The target was the RNase (barnase) inhibitor barstar, from Nonomuraea.

Target sequence: MSLASYQIAGASPGDVIAKIARELSFPDYFGGNLDALYDCLTDLGWLPPGDHMLIWSGTSALAAADAESYARLAAVLTDAVAAGTGTNRRLSVIFWP

Starting minibinder sequence: DEPDIKEIVEYIERVLEDLNPEEINSPPEEREELIDKIVRAVMKKFPGGIERSDVKPLVRKIFRAFIRSYREERRRRRRRR

Folding the sequences together gives this model.
């Protein structure tokens, strides 16, 4: 099965972004902001072909602690998933509370 | 007490690897029934600490990735003939 899954968690939006970058092996030029995150998530060219699933745990806690930052990050992930539809390196995201 | 999400994912993958070709090639209207069957198996395997409303989206996404992988492998075999 060509599915890779990645365990993502973090106490802050920045921790989650950093964890995503580490788990998906983002290039060294990654800027650490939401625009850079979107660009990397819609590329994924350094990863093997197939399905790549982010499993983001603890989303309820972050949403409760910082709803606005949670919503912005979730929207970036959702937009990146949609942009990758039909590509050979497909992103998907599970929000796990 | 709560199961690790990694354990749940591994179990779902094992269940999917045991599907026969007729299940894998189910028409769209029968896929939800198969997904629900897998969800029930997950809930039975991990009794307590997980909710069906959280498990079903997880099963559906893994199921769809599995079907894509299966179809891609079949296309490669056909092209080589």

All structures and binding effects described here were predicted by a computer model, and none was measured.

The first round put glutamate in place of the binder's Ile50, a loop residue with no steady contact with the target. Predicted affinity fell, so the starting design remained the parent sequence, the best design so far and the basis for further substitution. Glu50 made no steady contact either, but binder Ile8 lost target Trp96 and binder Ile62 lost target Leu3. The charge may have disturbed the binder's own packing.

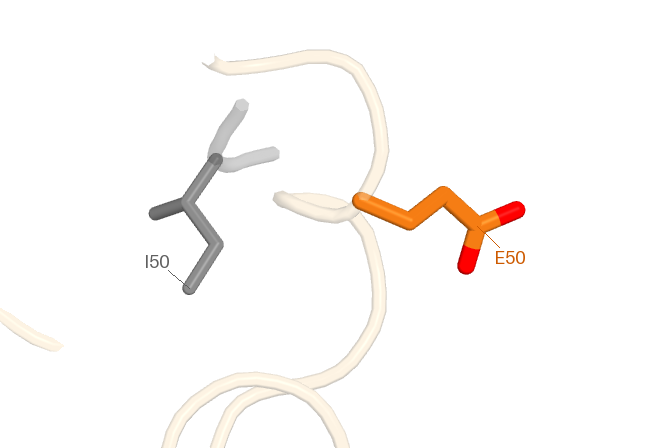
Glutamate (orange) in place of Ile50 (gray), with the old binder overlaid on the new pose and no target residue (blue in other close-ups) near enough to draw. Throughout, dashed lines are the polar contacts of just the one model drawn; the text follows the consensus of the predictions, so the two can differ.

Next came proline in place of Asp54, a binder loop residue lying against the target's Trp96 and Pro97. This variant ranked higher and became the parent sequence. Pro54 kept both partners, while binder Leu58 gained target Met53 and binder Lys61 gained target Ser92, although binder Glu72 lost its salt bridge to target Arg90. A rigid, nonpolar ring probably suited the two target rings better than a carboxylate did.

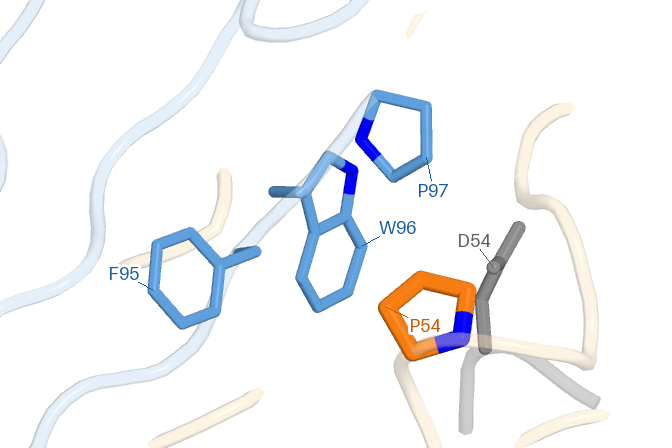
Proline in place of Asp54, beside target Phe95, Trp96 and Pro97.

Round three tried valine in place of Ile8, which touched target Trp96 from the binder's first helix. Predicted affinity decreased, and isoleucine stayed. Valine, one carbon smaller, made no steady target contact, apparently falling short of the tryptophan. A new contact between binder Ser53 and that ring did not compensate.

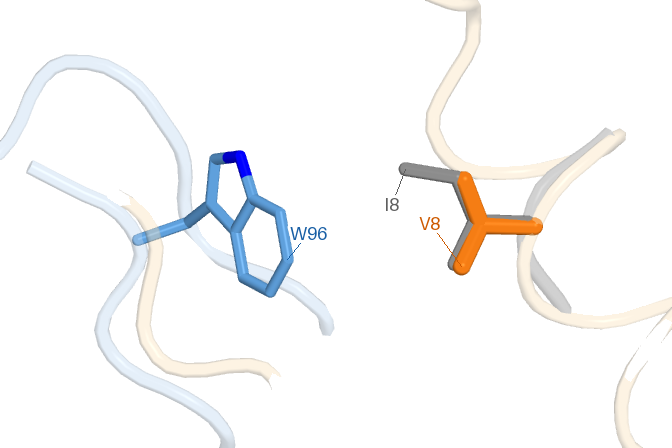
Valine in place of Ile8, with target Trp96.

Farther along that helix, round four put leucine in place of Glu13, which rested against target Met1. Predicted affinity fell sharply, and the substitution was dropped. Leu13 only grazed target Leu3, and the binder shifted, forming some new contacts but losing those of its Ile8, Leu58 and Lys61 with target Trp96, Met53 and Ser92, respectively. Glutamate may have helped set the binder's orientation.

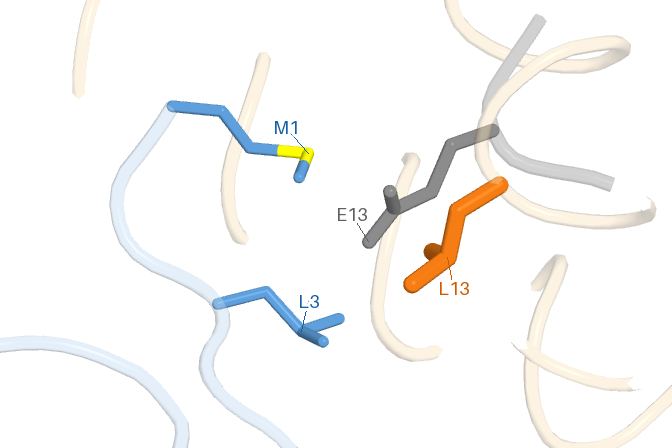
Leucine in place of Glu13, near target Met1 and Leu3.

Round five placed arginine instead of Pro57 in the binder's fourth helix, where proline had just brushed target Ile94. The design ranked lower and was set aside. Arg57 made only glancing contact with target Ile94 and Phe95, so a flexible, charged side chain seemed to offer little in return for proline's rigidity.

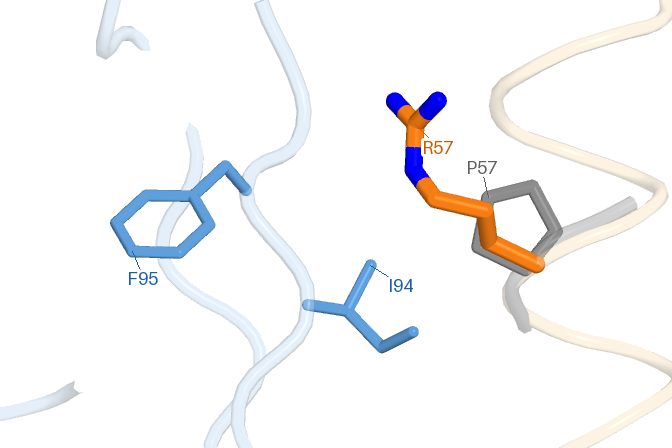
Arginine in place of Pro57, near target Ile94 and Phe95.

The sixth substitution was tyrosine in place of binder Leu58, which nestled against target Met53, Ile94 and Trp96. It ranked far lower, and leucine was retained. The model could not place this variant reliably, leaving no contacts to interpret. Plausibly, a bulky ring with a polar hydroxyl did not fit the hydrophobic patch that leucine had occupied.

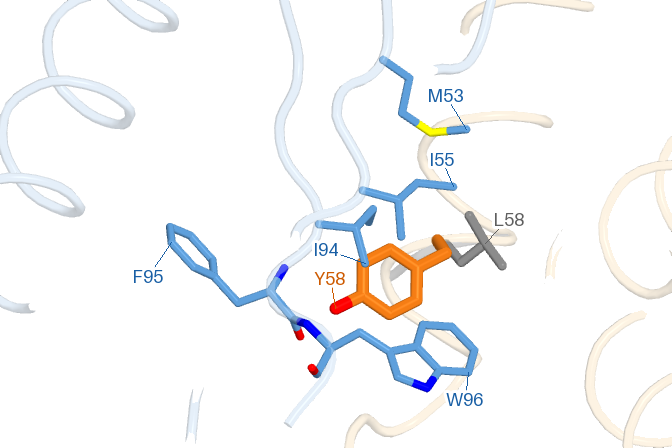
Tyrosine in place of Leu58, overlaid on the earlier pose with target Met53, Ile55, Ile94, Phe95 and Trp96.

Round seven introduced leucine in place of binder Lys61, whose side chain lay along target Ser92 and Ile94. Predicted affinity rose, and leucine joined Pro54 in the parent sequence. Leu61 held both contacts and added target Met53; elsewhere, binder Ser53 met target Trp96 and binder Ile62 met target Met1. Lysine had formed no salt bridge here, and this largely nonpolar strand surface probably favored an uncharged side chain.

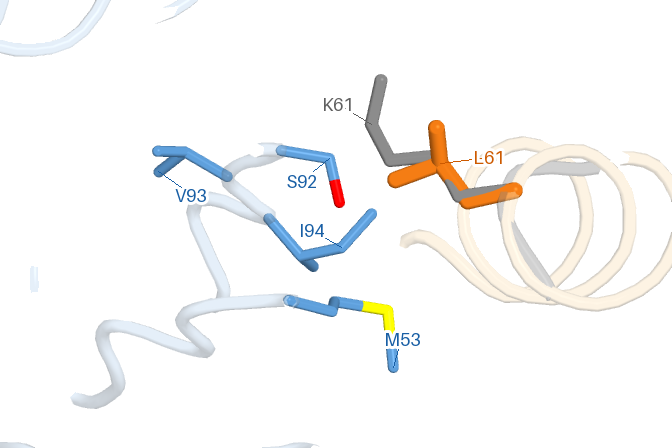
Leucine in place of Lys61, with target Met53, Ser92, Val93 and Ile94.

On this new background, round eight again tested arginine in place of binder Pro57, which still only skimmed target Ile94. Predicted affinity decreased, so proline remained. Arg57 now formed a hydrogen bond to the backbone of target Val93, but binder Ser53 lost target Trp96. Both results suggested that proline mattered for shaping the binder near its contacting loop.

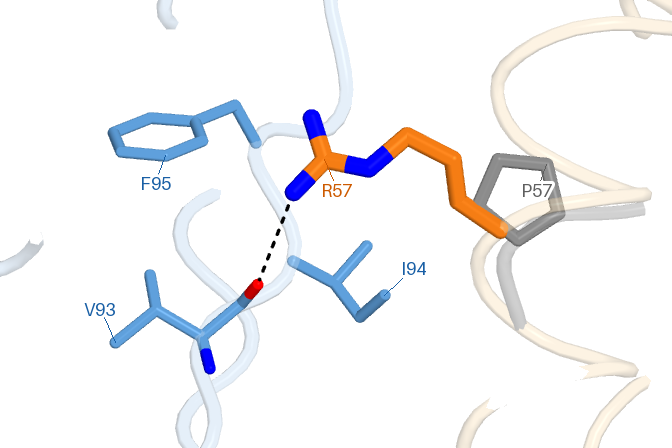
Arginine in place of Pro57, with target Val93, Ile94 and Phe95.

Round nine used phenylalanine in place of binder Arg68, which formed a salt bridge with target Asp51 and leaned against target Arg90 despite their like charges. A large decrease in predicted affinity ruled it out. Phe68 touched target Met1 instead, while binder Glu13 and Ile62 lost that methionine and binder Leu58 lost target Ile94. Removing the charge pair was the likeliest cause.

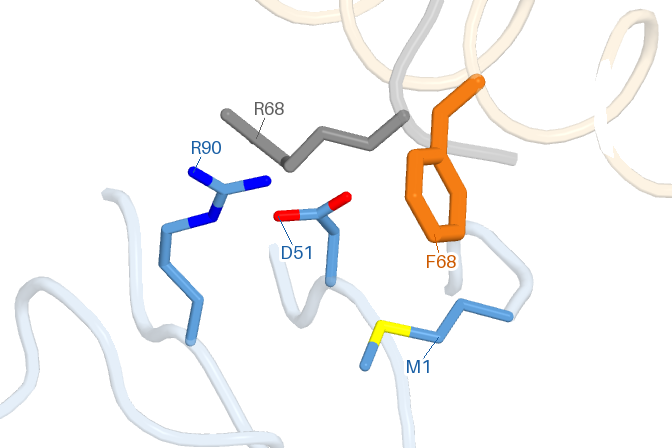
Phenylalanine in place of Arg68, with target Met1, Asp51 and Arg90.

In round ten, proline went in place of binder Ile5, which contacted target Gln7, Ile55 and Trp96. The ranking hardly moved, and the parent sequence was kept. Pro5 retained the two hydrophobic partners, binder Asp4 gained a hydrogen bond to target Gln7, and binder Pro54 lost target Pro97. These changes may have balanced out, and proline is often tolerated near the start of a helix.

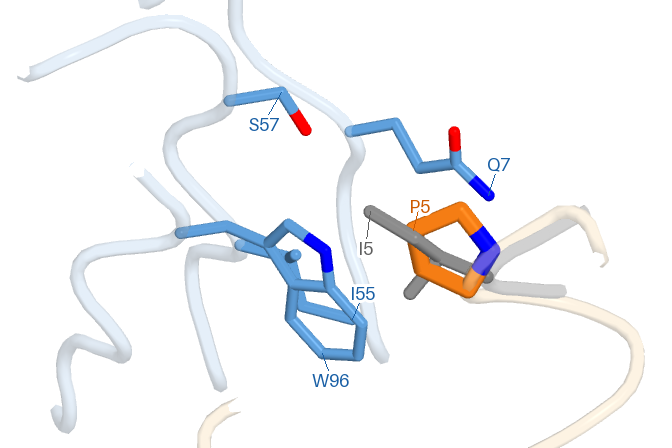
Proline in place of Ile5, with target Gln7, Ile55, Ser57 and Trp96.

The eleventh round put glutamine in place of Arg81, the binder's C-terminal residue, which had no stable target contact. Predicted affinity was essentially unchanged, and arginine stayed. Gln81 likewise found no partner, as might be expected of a tail outside the interface.

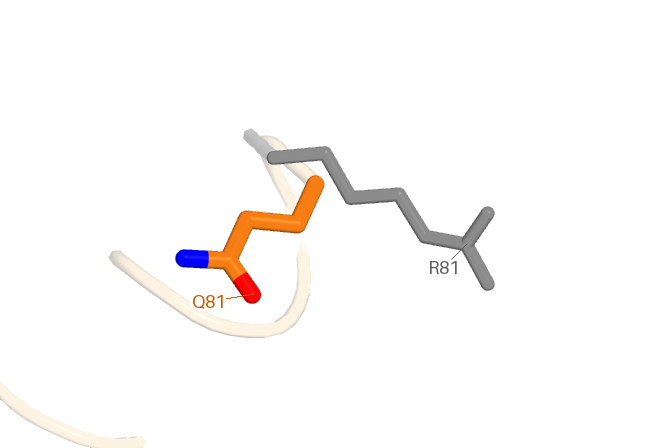
Glutamine in place of Arg81, with no target residue close enough to draw.

Lysine in place of Glu33 followed, at a site in the binder's third helix without lasting target contact. The variant ranked about level with the parent sequence and was not adopted. Lys33 did not engage the target either, which probably explained why reversing the charge mattered little, although binder Ile5 lost target Gln7.

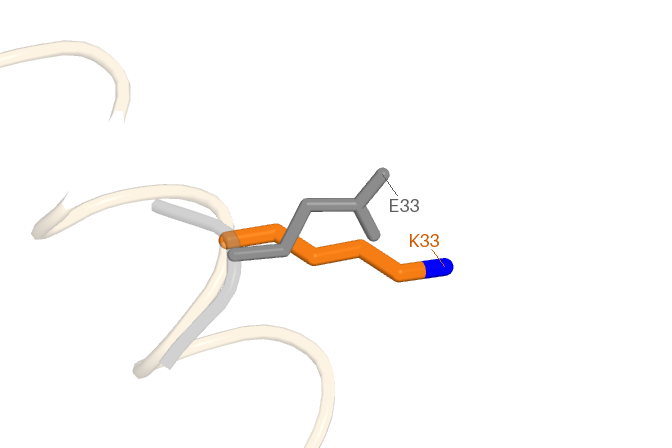
Lysine in place of Glu33, with no target residue near enough to show.

Round thirteen tried valine in place of binder Leu61, which sat against target Met53, Ser92 and Ile94. Predicted affinity increased, and valine entered the parent sequence. Val61 kept the same partners while binder Leu58 lost target Ile94, so the contacts did not explain the gain. Perhaps a more compact hydrophobic group fitted the strands more comfortably than either leucine or lysine.

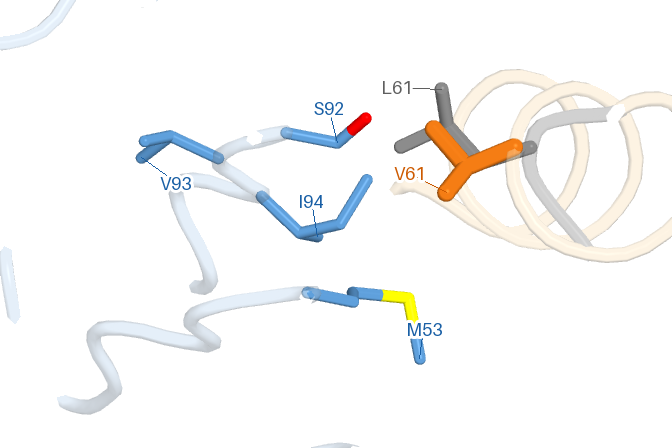
Valine in place of Leu61, with target Met53, Ser92, Val93 and Ile94.

The next round brought tryptophan in place of binder Ala65, which lay against target Leu3 and Asp51. This design ranked lower, leaving alanine in the parent sequence. Trp65 kept those partners and added target Ser2, but binder Glu13 and Phe66 lost target Met1, and binder Ser53 lost target Trp96. The large ring may have wedged neighboring surfaces apart.

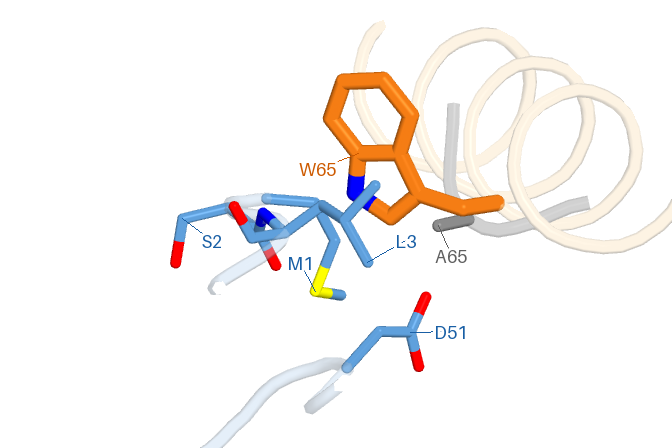
Tryptophan in place of Ala65, with target Met1, Ser2, Leu3 and Asp51.

Round fifteen examined tyrosine in place of binder Ile5, still in contact with target Gln7, Ile55 and Trp96. Predicted affinity fell, and isoleucine was kept. Tyr5 held those partners and reached target Ser57, and further contacts appeared elsewhere. However, binder Ile8 and Ser53 lost target Trp96, and binder Val61 lost target Ile94. Since the smaller proline had been tolerated, tyrosine's bulk probably displaced more useful packing.

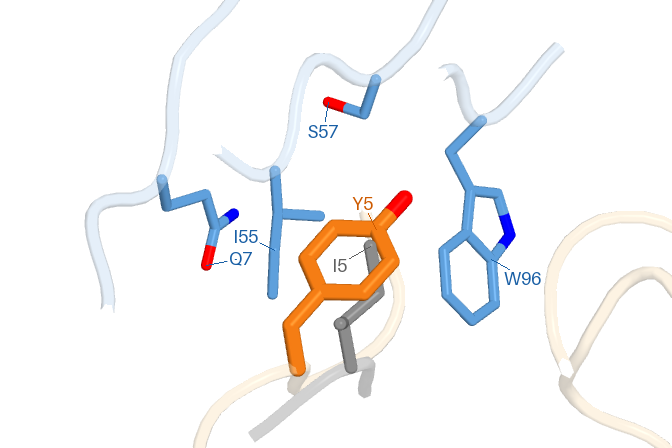
Tyrosine in place of Ile5, with target Gln7, Ile55, Ser57 and Trp96.

Round sixteen put alanine in place of Ser26, a binder loop residue lacking any consistent target contact. Predicted affinity held about steady, and the substitution was not carried forward. Ala26 also stayed out of the interface, suggesting that the serine hydroxyl contributed little.

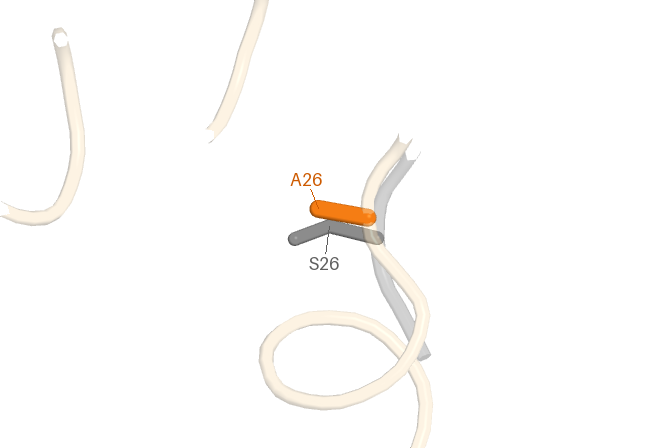
Alanine in place of Ser26, with no target residue within drawing range.

The best design overall carried proline in place of Asp54 and valine in place of Lys61. It ranked far higher than the starting design, and its interface was predicted with confidence.

Final sequence: DEPDIKEIVEYIERVLEDLNPEEINSPPEEREELIDKIVRAVMKKFPGGIERSPVKPLVRVIFRAFIRSYREERRRRRRRR

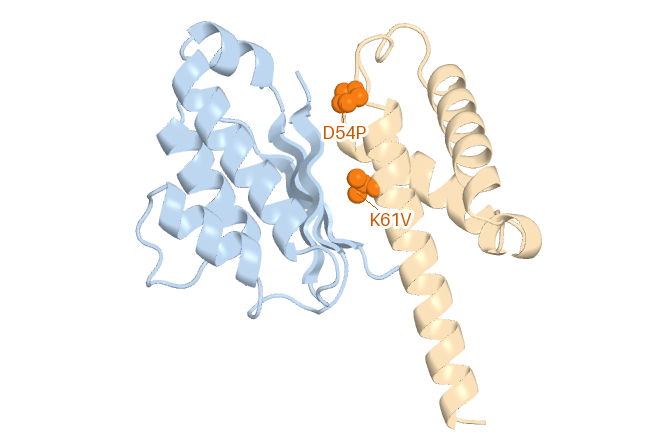
The final complex, with the target pale blue, the binder pale orange and the changed side chains, Pro54 and Val61, as orange spheres.

The predictions favored a binder that covered the target's strand residues Met53, Ile55, Ile94 and Trp96 with modestly sized nonpolar side chains. On the binder, that meant leucine at 58, valine ahead of leucine or lysine at 61, isoleucine's reach at 8, and isoleucine or proline at 5. Proline was preferred at binder position 54, against target Trp96 and Pro97, and also at 57.

Beside that patch, the predictions favored a small residue at binder position 65 and a positive charge at 68 to pair with target Asp51. Binder Glu13, Ile62, Phe66 and Ser69 gathered around target Met1, with the serine also hydrogen bonding to the backbone of target Ser2, although only Glu13 among these was varied. The binder changes to avoid were large aromatics at 5, 58, 65 and 68, leucine at 13, glutamate at 50 and arginine at 57, while those tried at 26, 33 and 81 made little difference to predicted affinity.